Binder edits against the TRUD domain of tRNA pseudouridine synthase D

The target is the TRUD domain of tRNA pseudouridine synthase D from Erwinia tasmaniensis.

Target sequence: GVPNYFGSQRFGHDGNNLKLAQRWAADEIRVRERSKRSFILSAARSAMFNQVVSDRLAQQGSLCRVLAGDALQLTGRGSWFVAETAEMDSLQQRVDNNELRITAPLPGSGEWGTRDDALSFEQQSLAHEGALIALMERERVDAARRAMLV

Starting minibinder sequence: SREVQERVLDMMKAAFFEAPSIEEQNRYLDAVYRVLSRNSKASAKRLRRVFKRFKHALQAYYLTGEEKYIYEMFELMEELLDML

Co-folded model of the target and the binder:
Amino acid sequence: GVPNYFGSQRFGHDGNNLKLAQRWAADEIRVRERSKRSFILSAARSAMFNQVVSDRLAQQGSLCRVLAGDALQLTGRGSWFVAETAEMDSLQQRVDNNELRITAPLPGSGEWGTRDDALSFEQQSLAHEGALIALMERERVDAARRAMLV
Amino acid sequence: SREVQERVLDMMKAAFFEAPSIEEQNRYLDAVYRVLSRNSKASAKRLRRVFKRFKHALQAYYLTGEEKYIYEMFELMEELLDML
């Protein structure tokens, strides 16, 4: 698989939309148009997803190494389940065989889906993003999971 | 209708966030235009003019990163959605 982070040399992060999201979260601007709100929220969620993926790759050297508590998604499905510590060896083999994908969060309201080491990692990776996360919640954007590899 | 507006908005977001190249963006945007054409209450001439400007703004932002294009894109998106 290839990391889904293709924007570094040509696309980068969504700098302008992310700057608008940060200003909106800080109540420095108002965003009234539905399409603009939707785009800005999507940009903020994508940036936080990219941060977690980048941090995961930096820590582990891989996006295929399962942590206890990971939210694992069957390839081709939208649903996910939690990696139980007792099953880690078999789950790692299923990830290695492309049967499962490790996910990262699209932050929002409700259950983020991870536990244990995986939850701790995500919380640390996004420790400085409280304002954006609060914006997602007040705009009633539901949390979701997305695979880290394409 | 509102459902069509949401569908078109989702498709526009896919063109912006998920397309990996200008070539793929063109494919996404062609799909957006087809849905707009089938559902627009505006004249074909006005739809074509506004969509051309929307596509230009989206792709100019993609290529340059200049903020004026993303703001122009947002204005044109609202105009297109209002045709539905």
């Amino acid at each position: 698989g290839v990391p889904n982070y293709f924007g570094s040399q040509r696309f980068g992060h969504d700098g302008n939309n992310l700057k608008l999201a940060q200003r909106w979260a800080a109540d420095e601007i108002r965003v009234r148009e539905r399409s603009k709100r939707s785009f800005i929220l999507s940009a903020a969620r994508s940036a936080m997803f990219n941060q977690v993926v980048s941090d995961r790759l930096a820590q582990q050297g891989s996006l295929c190494r399962v942590l206890a508590g990971d939210a694992l998604q069957l390839t081709g499905r939208g649903s996910w389940f939690v990696a139980e510590t007792a099953e880690m060896d078999s789950l790692q083999q299923r990830v290695d065989n492309n049967e499962l994908r490790i996910t990262a969060p699209l932050p929002g309201s409700g259950e983020w889906g991870t536990r244990d080491d995986a939850l701790s990692f995500e919380q640390q990776s996004l420790a400085h993003e409280g304002a954006l996360i609060a914006l997602m919640e007040r705009e009633r954007v539901d949390a979701a999971r997305r695979a880290m590899l394409v | 209708s509102r459902e069509v507006q949401e569908r078109v908005l989702d498709m526009m977001k896919a063109a912006f966030f998920e397309a990996p190249s200008i070539e793929e963006q063109n494919r996404y945007l062609d799909a957006v235009y087809r849905v707009l054409s089938r559902n627009s209450k505006a004249s074909a001439k006005r739809l074509r003019r506004v969509f051309k400007r929307f596509k230009h703004a989206l792709q100019a932002y993609y290529l340059t990163g200049e903020e004026k294009y993303i703001y122009e894109m947002f204005e044109l998106m609202e105009e297109l959605l209002d045709m539905l």

Every structure and binding effect described here is predicted by computation rather than measured.

1. Does the K13→Q design show enhanced affinity over the parent sequence, meaning the best design so far, here the starting one? Prediction: No, diminished. Binder K13, on helix 1, hydrogen-bonds to target S38 and S42 and lies against F39. With glutamine, no reliable bound structure emerges, perhaps because the shorter, uncharged side chain cannot serve both serines.

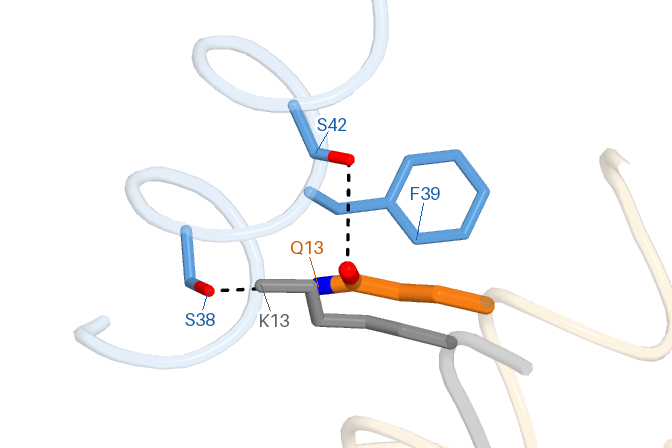
K13→Q is shown with the old side chain in gray, the new one in orange, and target S38, F39 and S42 in blue. In every panel, a dashed line is a polar contact in that particular model; a bond that most other predictions lack is treated as absent in the text.

2. Is binding to the target diminished in the L9→N design? Prediction: Yes, diminished. L9, on binder helix 1, rests against target S35 and F39, whereas the asparagine design cannot be placed with confidence. A polar amide is probably a poor substitute for leucine's nonpolar surface.

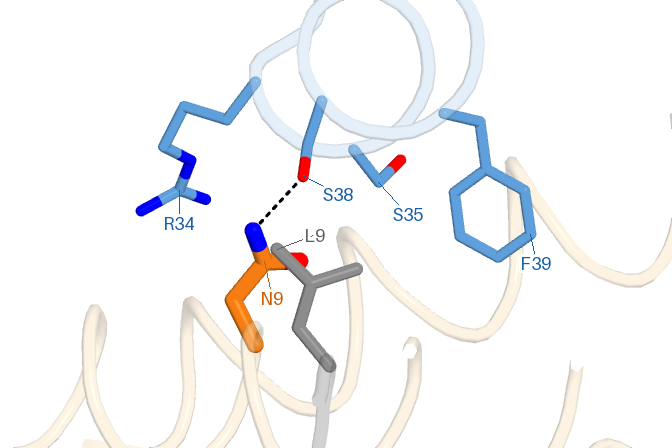
L9→N is shown beside target R34, S35, S38 and F39.

3. How does Y61→S affect this binder? Prediction: It probably underperforms the parent sequence. Y61, on binder helix 3, leans on target N16, and with serine the binding position is uncertain. Removing the ring may cost packing against the target or within the binder itself.

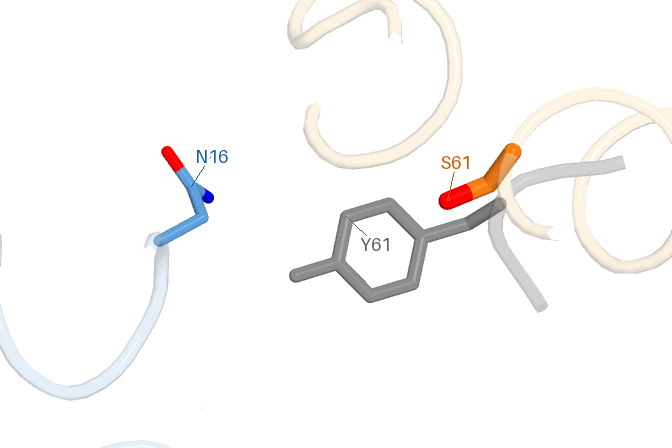
Y61→S, overlaid on the parent's pose, is shown near target N16.

4. What is the call on Y62→F with F74→D: keep, cut, or indifferent? Prediction: Cut; binding worsens. In the parent sequence, Y62 on helix 3 meets target F11, and F74 on helix 4 meets target K36 and F39. The edited binder has no convincing fit. Burying a carboxylate beside F39 could be costly, but this design alone cannot separate the edits.

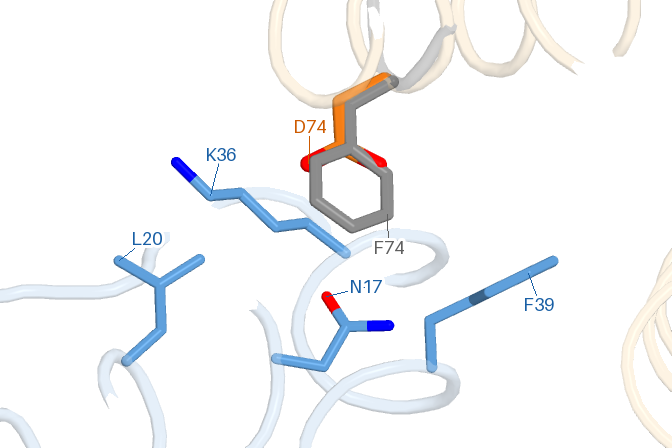
F74→D, overlaid on the parent's pose, is shown with target N17, L20, K36 and F39.

5. True or false: would the F17→R design outperform the parent sequence in binding? Prediction: False, it would underperform. Binder F17, on helix 1, covers target F39, S42 and A43. Arginine leaves the complex poorly defined, which suggests that this uncharged patch suits an aromatic ring better than a flexible, charged chain.

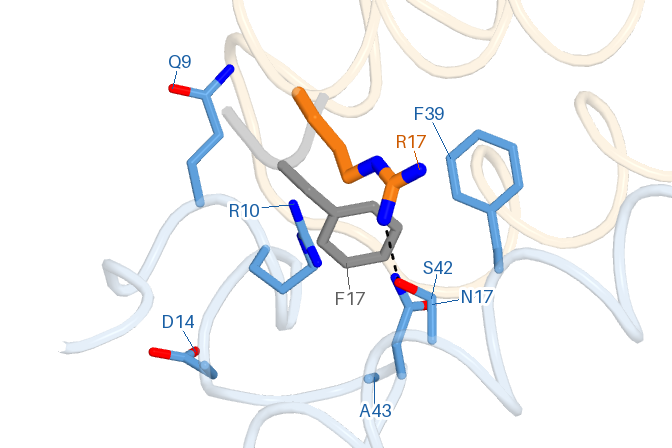
F17→R is shown among target residues including F39, S42 and A43.

6. Which label fits L9→S: beneficial, detrimental, or neutral? Prediction: Detrimental. The binder's leucine touches target S35 and F39, while serine yields no dependable arrangement. As with asparagine, a smaller polar residue seems unable to replace that packing.

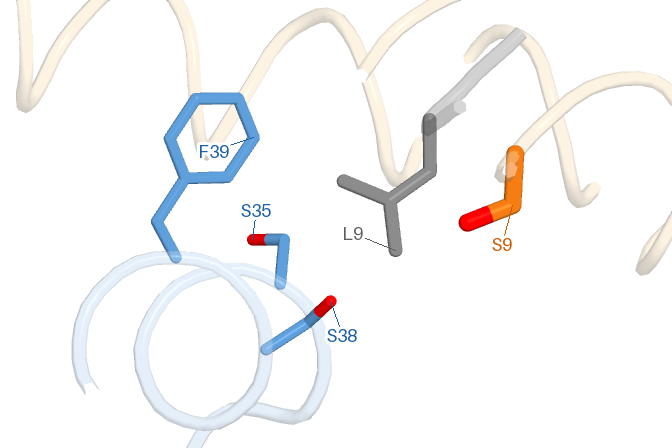
L9→S is shown beside target S35, S38 and F39.

7. Does the F74→P design show enhanced affinity over the parent sequence? Prediction: No, diminished. Proline removes the ring that sits against target K36 and F39, and the binder's placement becomes unclear. Lacking a backbone amide hydrogen, proline may also distort helix 4.

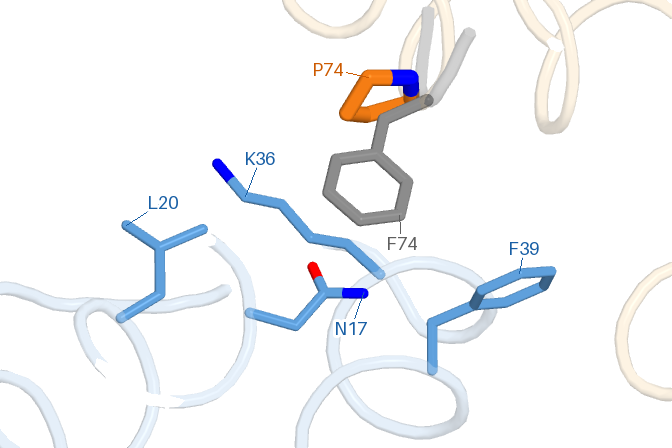
F74→P, overlaid on the parent's pose, is shown with target N17, L20, K36 and F39.

8. Is binding diminished in the K13→E design? Prediction: Yes, diminished. The binder's lysine donates hydrogen bonds to target S38 and S42 and runs alongside F39. Glutamate, like glutamine, gives no trustworthy complex, so lysine's reach, its positive charge or both probably matter.

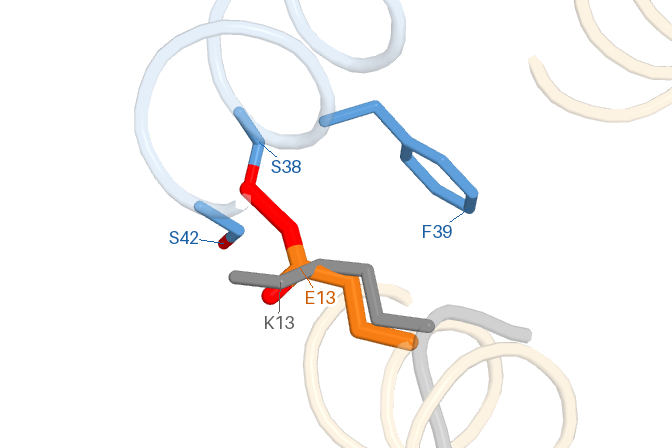
K13→E is shown with target S38, F39 and S42.

9. How does the L81→P design compare with the parent sequence? Prediction: It probably underperforms. Binder L81 only grazes target S35, yet the proline design finds no clear binding position. So small a contact hardly explains the result, and disruption of helix 4 is a likelier cause.

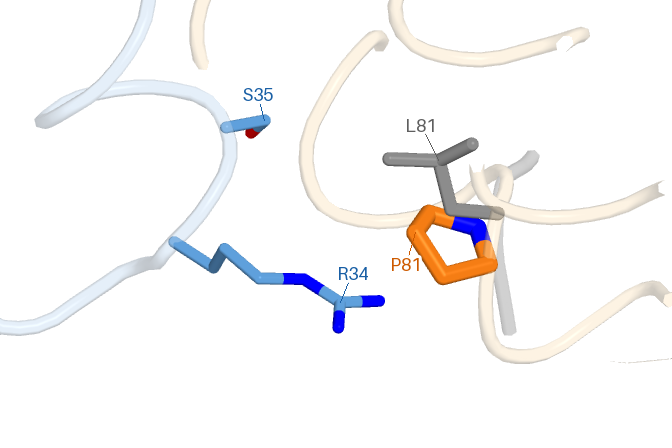
L81→P, overlaid on the parent's pose, is shown near target R34 and S35.

10. What is the call on Y62→F alone: keep, cut, or indifferent? Prediction: Indifferent; binding is about flat. Binder Y62 rests on target F11, while F62 just brushes R10 and F11. Binder Y61 also loses its packing with target N16, so neither contact seems essential. This points to F74→D as the damaging edit in design 4. The starting design remains the parent sequence.

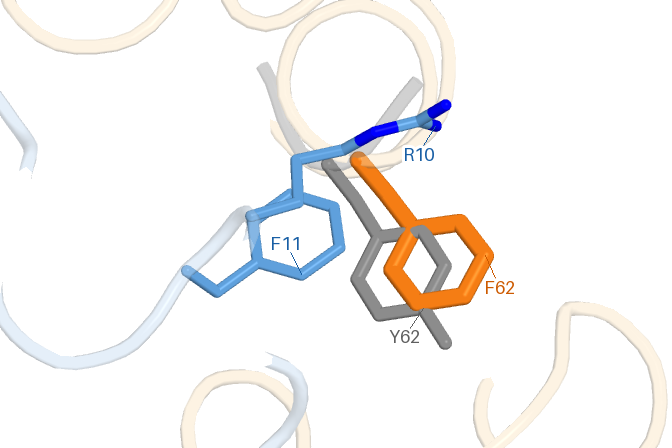
Y62→F is shown beside target R10 and F11.

11. True or false: would a design with L9→F and Y62→R outperform the parent sequence? Prediction: False, it would underperform. Binder L9 originally contacts target S35 and F39, and binder Y62 contacts target F11. The edited design cannot be positioned reliably. Phenylalanine may be too bulky, or arginine ill suited to its surroundings, but neither edit is tested alone.

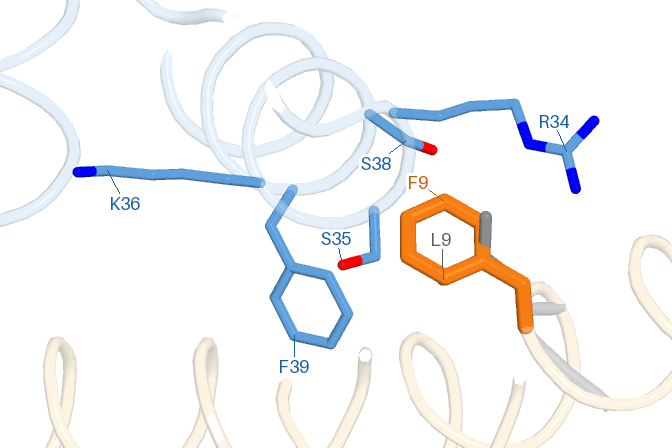
L9→F, overlaid on the parent's pose, is shown with target R34, S35, K36, S38 and F39.

12. Which label fits R2→E with E75→D: beneficial, detrimental, or neutral? Prediction: Beneficial. On binder helix 1, R2 puts a positive charge near target R34, whereas E2 lies against that arginine and forms a salt bridge. On helix 4, E75 has no steady partner, whereas D75 pairs with target K36. Elsewhere, binder F17 reaches target S46, and binder Y61 hydrogen-bonds to the target backbone at N16 and N17. Binder L9 loses target F39, and binder E78 loses its bond to the backbone of target S35. Better charge matching plausibly explains the gain, though neither edit can be credited separately. Both enter the parent sequence.

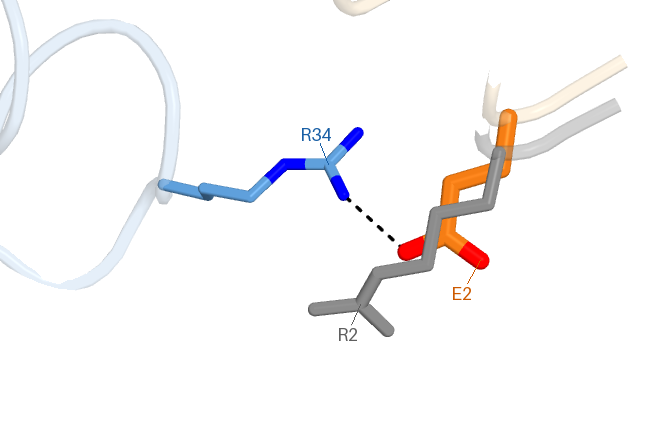
R2→E is shown beside target R34.

13. Does the F74→Y design show enhanced affinity over the new parent sequence? Prediction: No, comparable. Binder F74 now nestles among target L20, K36, F39 and I40. Tyrosine keeps K36 and F39 and adds a hydrogen bond to target N17. Binder L9 and M12 gain contact with target F39, but losses include the salt bridge from binder E2 to target R34. The changes may roughly cancel, and the edit is not carried forward.

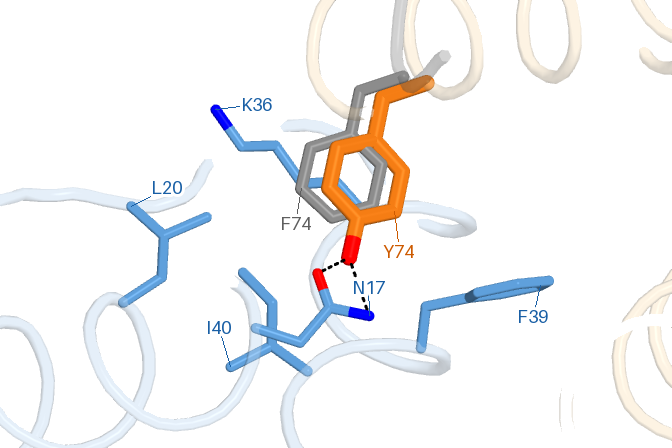
F74→Y is shown with target N17, L20, K36, F39 and I40.

14. Is binding diminished in the E6→D design? Prediction: No, it is enhanced. E6, on binder helix 1, both lies against target R34 and forms a salt bridge with it, while D6 keeps only the bridge. The contacts do not explain the gain, although a shorter side chain may give up less freedom on pairing. D6 joins the parent sequence.

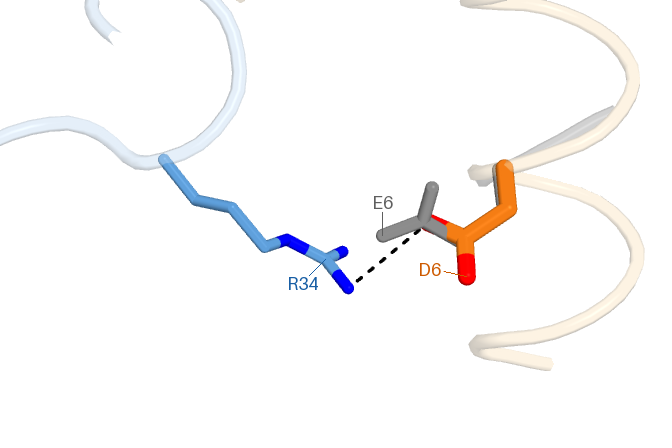
E6→D is shown beside target R34.

15. How does L9→D affect this binder? Prediction: It probably underperforms the parent sequence by a wide margin. Binder L9 sits against target S35, and aspartate leaves no credible bound arrangement. Stripping water from a carboxylate is costly, which would fit the poor showing of the other polar residues here.

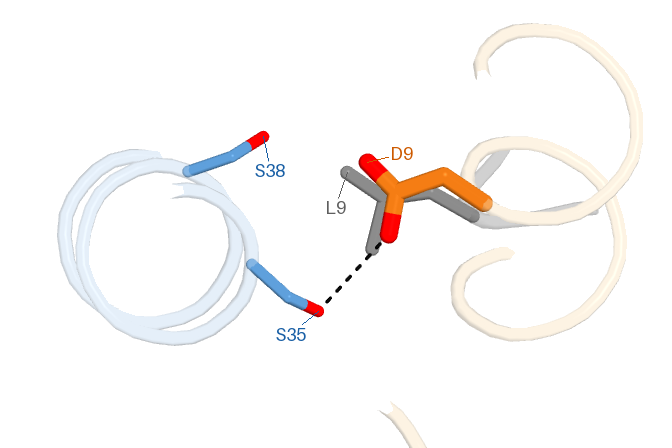
L9→D is shown with target S35 and S38.

16. What is the call on F74→L: keep, cut, or indifferent? Prediction: Keep; binding improves greatly. Leucine retains the ring's contacts with target K36, F39 and I40 but gives up L20. Binder E67 and M77 gain packing with target K19 and K36, respectively. Binder Q5 loses its hydrogen bond to target R34, and binder Y61 and G65 lose contacts with target N16. Given the aspartate, proline and tyrosine results, the site seems to prefer a hydrophobic residue that suits a helix, and the smaller leucine may let helix 4 settle better. L74 enters the parent sequence.

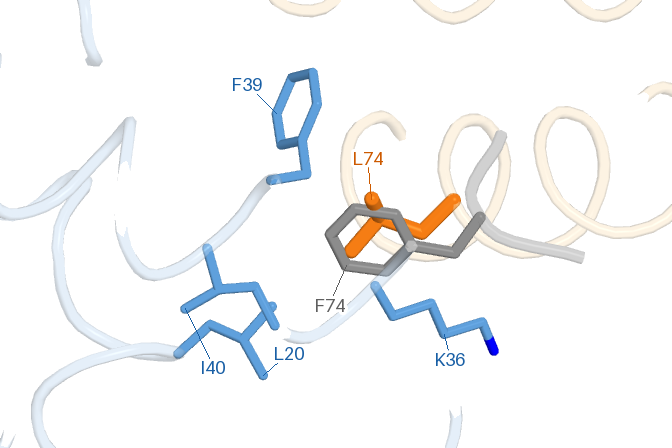
F74→L is shown among target L20, K36, F39 and I40.

17. True or false: would the F16→D design outperform the parent sequence? Prediction: False, it would underperform. Both residues, on binder helix 1, touch target F39, but a carboxylate is probably a poorer partner for that ring. Binder K13 gains packing with target S38 and S42, while binder F17 and E67 lose target S46 and K19, respectively. F16 stays.

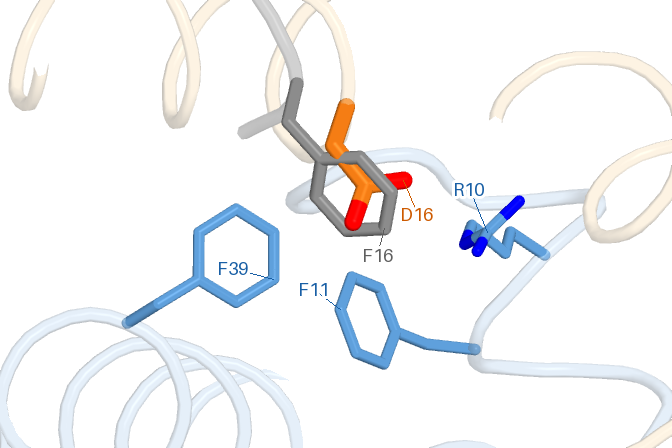
F16→D is shown with target R10, F11 and F39.

18. Which label fits K13→G with A19→Y: beneficial, detrimental, or neutral? Prediction: Strongly detrimental. Glycine removes the side chain that engages target S38, S42 and F39, and may loosen helix 1. A19, in a binder loop, has no stable target contact beforehand. No well-defined complex results. The earlier K13 edits make glycine the likelier cause, but the tyrosine's share is unknown.

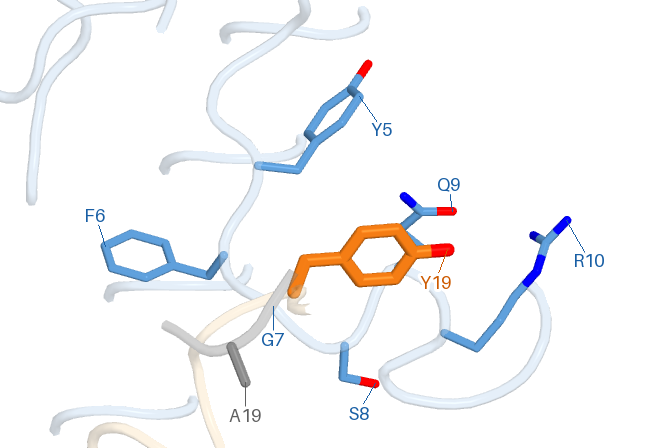
A19→Y, overlaid on the parent's pose, is shown near target Y5 through R10.

The best overall is design 16, which carries R2→E, E6→D, F74→L and E75→D. It is predicted to bind far better than the starting design, with a confidently modelled interface.

Final sequence: SEEVQDRVLDMMKAAFFEAPSIEEQNRYLDAVYRVLSRNSKASAKRLRRVFKRFKHALQAYYLTGEEKYIYEMLDLMEELLDML

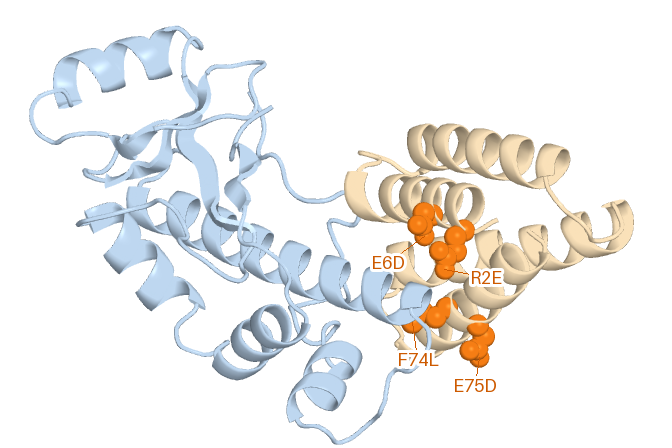
The whole final complex is shown with the target in pale blue, the binder in pale orange, and side chains that differ from the start as orange spheres.

For this target, the predictions favor a binder that surrounds target F39 with nonpolar surface from helices 1 and 4, supplied here by F16, F17, M73, L74 and M77. Phenylalanine is preferred to the charged residues tried at binder positions 16 and 17, and leucine is the best residue tried at both 74 and 9, the latter facing target S35. Binder position 13 favors lysine, which hydrogen-bonds to target S38 and S42.

Around this core, the predictions favor acidic residues opposite the target's positive charges: binder D6 with target R34, and binder D75 with target K36. Binder E18 and E67 also pair with target R146 and R23, respectively, although no edit tests them. Binder position 62 accepts either tyrosine or phenylalanine.

The predictions weigh against small polar or acidic residues at binder position 9, charges in place of the hydrophobic residues at 16, 17 and 74, shortening K13 or Y61, and proline in helix 4.